Mutating a minibinder against an Alteromonadales STAS/SEC14 domain-containing protein

Target, a STAS/SEC14 domain-containing protein from Alteromonadales: MNAHGDFSLLWDGDLLIVKTFGPFNEIGLKITISKIRESILRKDLKSWRKMEVWDEETLGSPDVVSTGEAVAKWYKDNGCYASAIIVCNSLQEQLVDNIISNNTKSFRNQEAAMNWLNLQNT

Starting binder: MDEEKELVEEANKLLEELFGKIAININDPKDVKALKRWFEFAISLGEPFSPPENPEKIKAAKQLYEFLVKKSK

Every structure and outcome here is a computer prediction, with nothing measured in a laboratory.

1. K30N+W38M was predicted to weaken binding relative to the starting binder, which remained the reference, meaning the best design so far. In the binder's second helix, W38 had packed against target L59 and hydrogen-bonded to the backbone of target G60, while K30 only grazed the target. The mutant could not be placed reliably, so the loss of the ring and its hydrogen-bond donor was only a plausible cause.

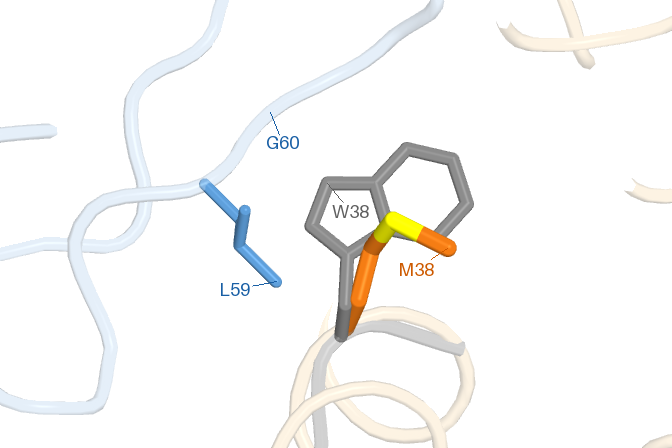
W38M is shown with the old side chain in gray, the new one in orange, and target L59 and G60 in blue. The close-ups each come from a single predicted structure, whose polar contacts are dashed; the discussion ignores those that don't recur across predictions.

2. I22M+A23Q+I24K was expected to give a weaker binder. In this binder loop, I22 had rested on target Q94 and L95, A23 had made a backbone hydrogen bond to target Q94, and I24 had brushed target L91. The new binding mode was uncertain, though the changes may have disturbed packing on these leucines.

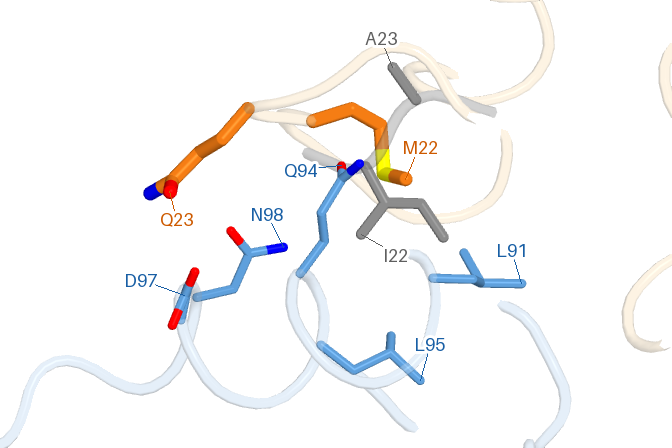
I22M+A23Q is shown near target L91, Q94, L95 and N98.

3. I22P+E47D was predicted to be harmful. It replaced binder residues that had lain against target Q94 and L95 (I22) and target M1 (E47). Proline restricts a loop and aspartate shortens a side chain's reach, but no dependable structure emerged to support either explanation.

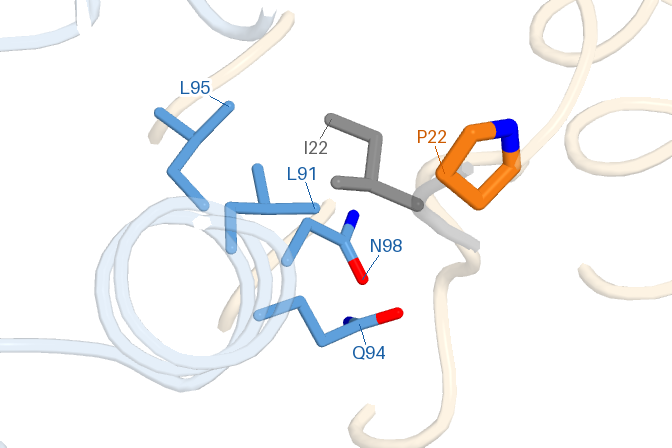
I22P is laid onto the earlier design's pose beside target L91, Q94, L95 and N98.

4. Weaker binding was predicted for L18E+N25Q+E47T. Binder L18 had packed against target P62, binder N25 had skimmed target S90, and binder E47 had met target M1. A charge beside the nonpolar proline may have been costly, although the mutant's contacts could not be established.

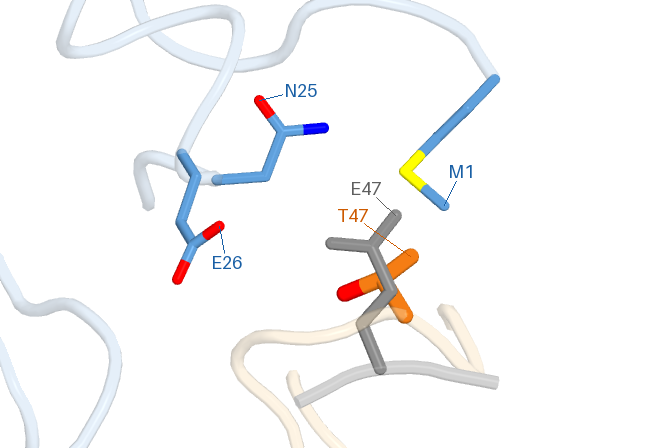
E47T is shown with target M1, N25 and E26.

5. L18M+A23K was predicted to strengthen binding and became the reference. In the binder's first helix, M18 exchanged leucine's packing on target P62 for light contact with target S61, P62 and D63. Binder K23 kept the backbone hydrogen bond to target Q94. These contacts did not explain the gain or assign it to either mutation.

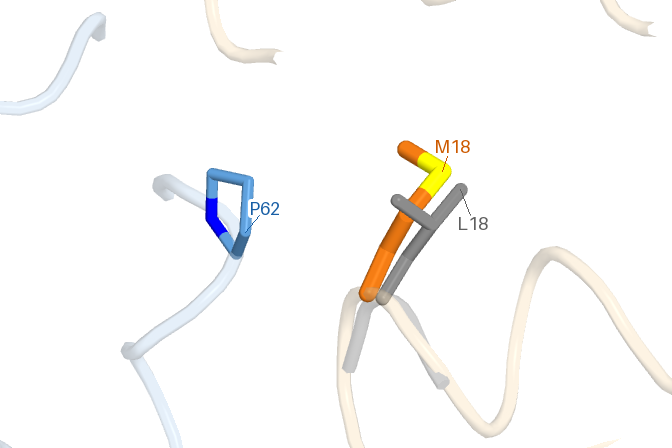
L18M is shown beside target P62.

6. S44E was predicted to be helpful and was carried forward. Neither residue at this second-helix position made lasting contact with the target. Glutamate favors helices more than serine does, so the benefit may have been indirect.

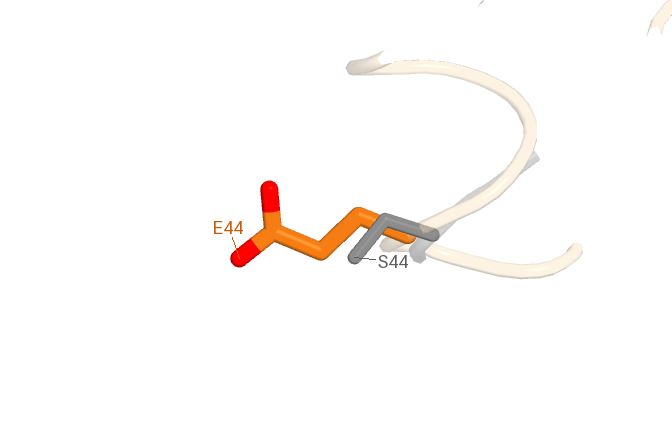
S44E is shown with no target residue close enough to draw.

7. K23R was predicted to be harmless but to offer no gain, so the reference kept K23. Both residues hydrogen-bonded to target Q94 through the binder's backbone, which probably made one long, positive side chain as suitable as the other.

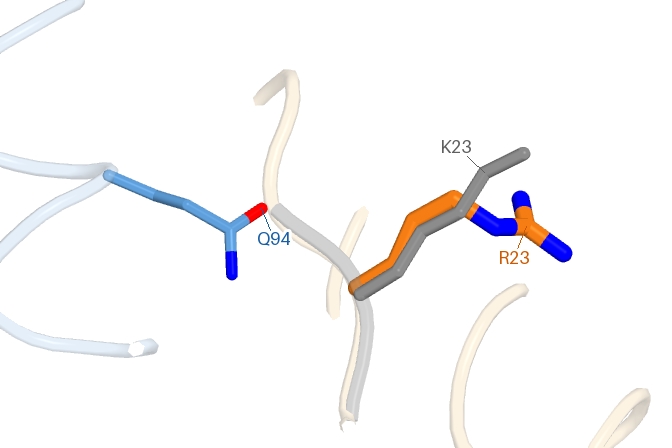
K23R is shown next to target Q94.

8. K33E+F41R was expected to give a much weaker binder. Reversing the charge at binder position 33 removed its salt bridge to target E56. Binder F41 had covered target H4, P23, F24 and N25, whereas arginine kept only P23 of these and formed a salt bridge to target E57. That new pairing apparently could not offset the losses, which extended to first-helix contacts with target D63 and V64.

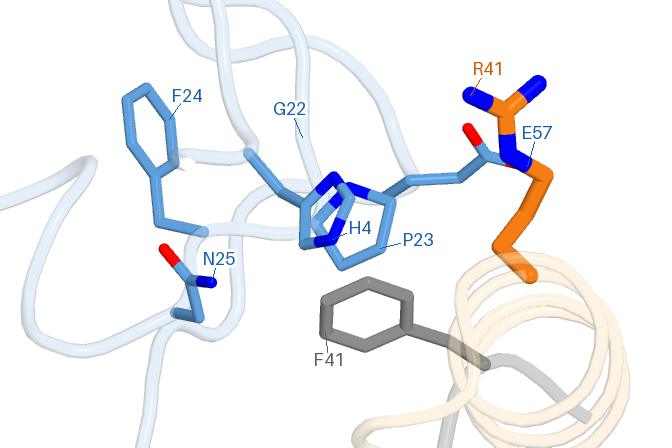
F41R is shown among target H4, P23, F24, N25 and E57.

9. F19I+I24Y was predicted to weaken binding greatly. Binder F19 had packed against target L59, S61 and V64, while binder I24 had only grazed target L91. No trustworthy arrangement was found for the mutant. Isoleucine's branching near the backbone or tyrosine's bulk may have fitted poorly.

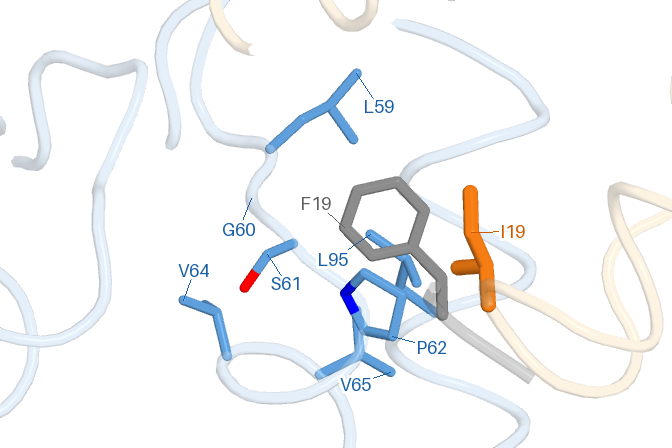
F19I is shown near target L59, S61 and V64.

10. L35A was expected to give a stronger binder and became the reference. Both residues made only marginal contact with target L91, so the contacts left the gain unexplained. A large side chain was apparently unnecessary at this point on the second helix.

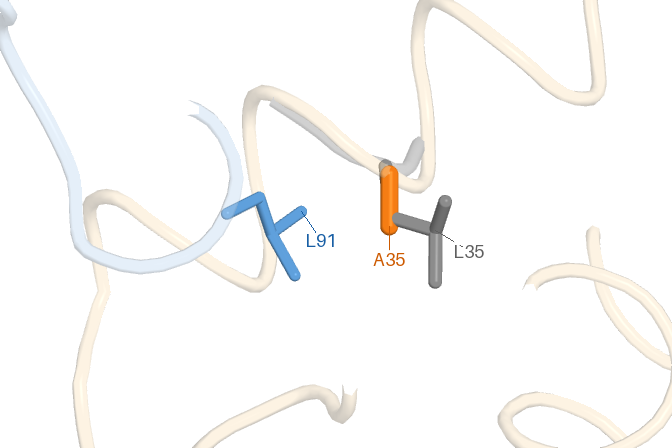
L35A is shown beside target L91.

11. Stronger binding was predicted for F19L+W38Y, and both mutations were kept. Binder L19 retained packing on target L59 and S61 and touched G60 in place of V64. Binder Y38 stayed against target L59 and restored the hydrogen bond to the target G60 backbone, which W38 no longer made in the reference. Binder I22 also gained target L91, while binder M18 lost a backbone bond to target D63. The tyrosine hydroxyl may have helped, but its effect was not isolated.

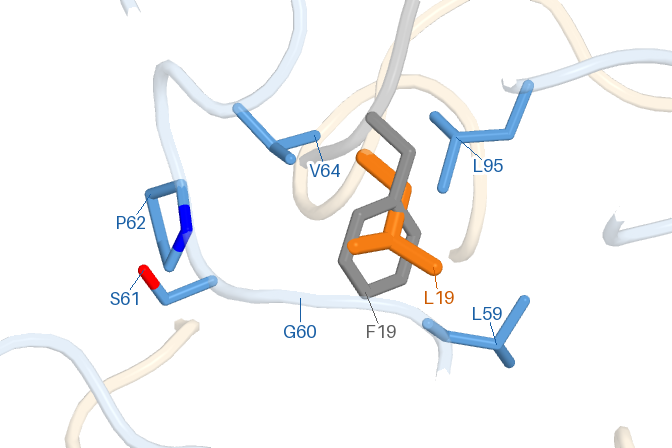
F19L is shown with target L59, G60, S61 and V64.

12. K23E+K33Q+E47M was predicted to be very harmful. Binder E23 preserved the backbone bond to target Q94, but neutral Q33 lost the salt bridge to target E56. Binder position 47 moved from target M1 to N25, and binder L19 left target L59. As in design 8, the broken salt bridge was a reasonable suspect among several changes.

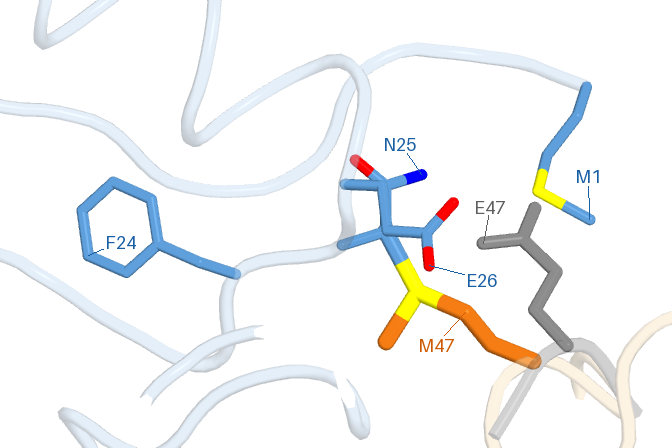
E47M is shown near target M1, F24, N25 and E26.

13. L19S was predicted to weaken binding. Serine hydrogen-bonded to the backbone of target G60 but gave up leucine's packing across target L59, G60 and S61. This single mutation suggested that nonpolar coverage was worth more here than an added polar bond.

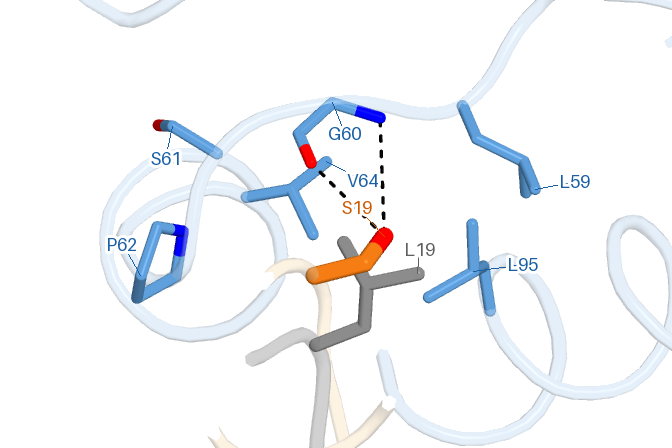
L19S is shown with target L59, G60 and S61.

14. A much weaker binder was expected from D31V+F41V+E47G, which could not be positioned with confidence. Binder D31 had hydrogen-bonded to the backbone and side chain of target S90, something valine's side chain cannot do. The other mutations removed the ring covering target H4 and P23 to N25, and the side chain touching target M1. Any of these losses could have mattered.

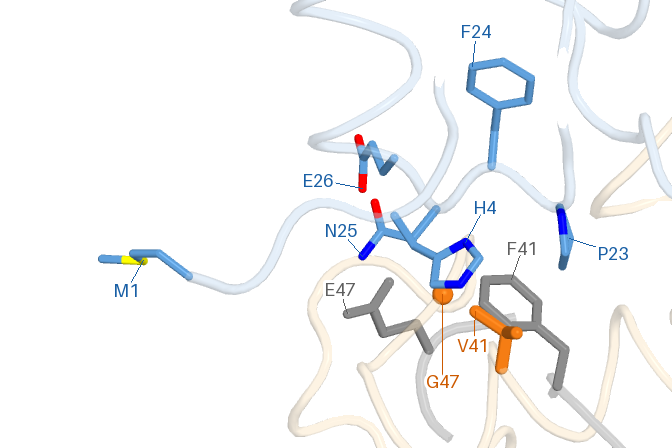
F41V+E47G is shown near target M1, H4, P23, F24 and N25.

15. F41Y+E47Q was predicted to weaken binding sharply. Binder Y41 kept target P23 but lost H4, F24 and N25, and binder Q47 scarcely reached target M1. The site may have had no room for a hydroxyl on the ring, although the lost charge at binder position 47 could also have contributed.

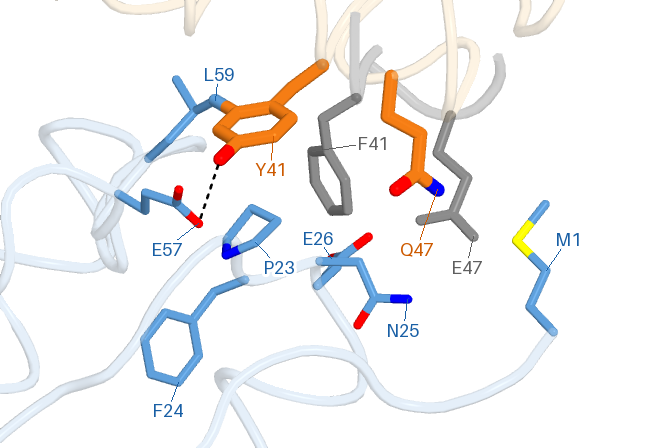
F41Y+E47Q is shown with target M1, P23, F24 and N25.

16. I22L+E47L was predicted to be very harmful. Binder position 22 shifted from target L91 and Q94 to Q94 and L95, and binder D31 also lost its packing on target L91. Binder L47 no longer held target M1. Either uncovering L91 or releasing M1 might have accounted for the decline.

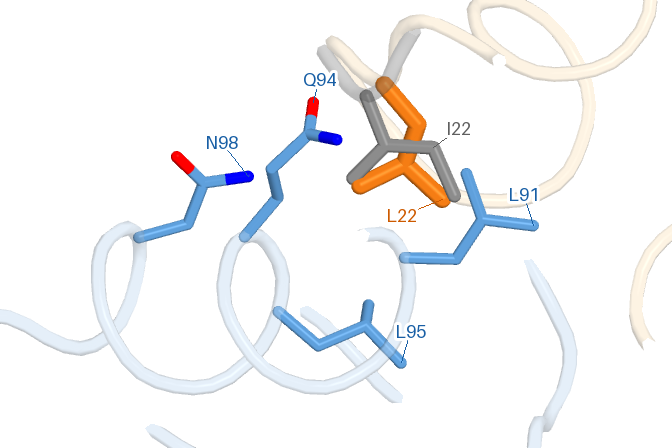
I22L is shown beside target L91, Q94 and L95.

17. A34V was expected to give a far weaker binder. In the second helix, alanine had lightly touched target E56, L59, N89 and L91, whereas valine pressed on L59 and L91. Binder Y38 switched its hydrogen bond from the backbone of target G60 to that of F24, and binder D31 lost packing on target S90. The extra bulk probably displaced neighboring interactions in an already close fit.

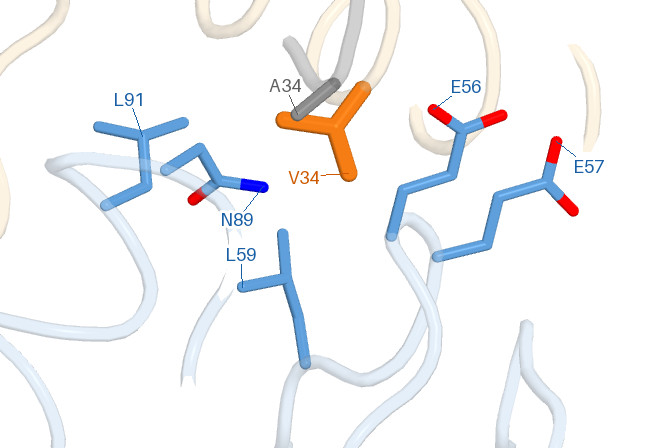
A34V is shown among target E56, L59, N89 and L91.

18. Much weaker binding was predicted for I22L+L45G. Binder L22 again traded target L91 for L95, while G45 lost leucine's contact with target H4. The parallel with design 16 cast suspicion on I22L, but it was never tried alone, and glycine could also have loosened the second helix.

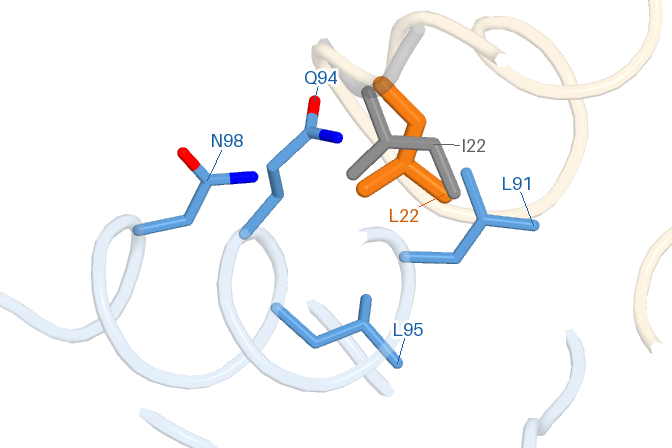
I22L is shown with target L91, Q94, L95 and N98.

19. D2S+K21P+L45D was predicted to strengthen binding and became the reference. Where binder L45 had packed against target H4, aspartate hydrogen-bonded to target H4 and N25. Binder P21 kept the backbone bond to target N98, and binder position 2 still had no stable contact. Binder I22 added packing on target L95, Y38 on target P23, and binder E47 gained a hydrogen bond to the target E26 backbone. The new polar bonds or a stiffer loop could have helped, but their effects were not separated.

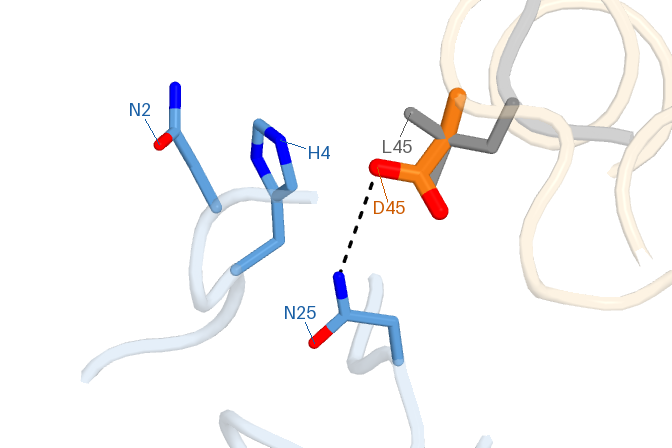
L45D is shown near target N2, H4 and N25.

Design 19 was the best overall and was expected to be a much stronger binder than the start, with a confidently modelled interface. It carried D2S+L18M+F19L+K21P+A23K+L35A+W38Y+S44E+L45D.

Final binder: MSEEKELVEEANKLLEEMLGPIKININDPKDVKAAKRYFEFAIEDGEPFSPPENPEKIKAAKQLYEFLVKKSK

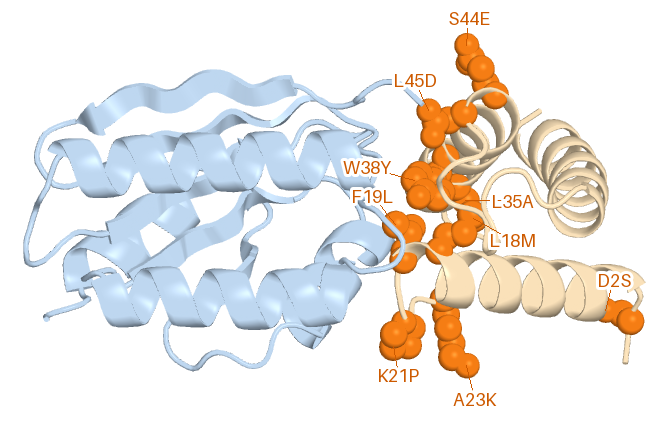
The final complex is shown with the target in pale blue, the binder in pale orange, and side chains that differ from the start as orange spheres.

The predictions favored a second helix combining polar anchors with aromatic packing. Binder D31 hydrogen-bonded to target S90, positive K33 and R37 paired with target E56 and E57, and D45 bonded to target H4 and N25. Binder Y38 supplied a ring against target L59 and a hydrogen bond to target G60, while F41 covered target H4 and P23 to N25. Small alanines suited binder positions 34 and 35. Outside that helix, the favored binder had nonpolar L19 on target L59 and G60, I22 on target L91, Q94 and L95, and E47 near target M1, with backbone bonds from positions 21 and 23 to target N98 and Q94.

The clearest binder changes to avoid, according to the predictions, were extra bulk at position 34 and a small polar residue at 19. Designs replacing binder I22, D31, K33, F41 or E47 were also all expected to bind more weakly, although each of those replacements came with other mutations.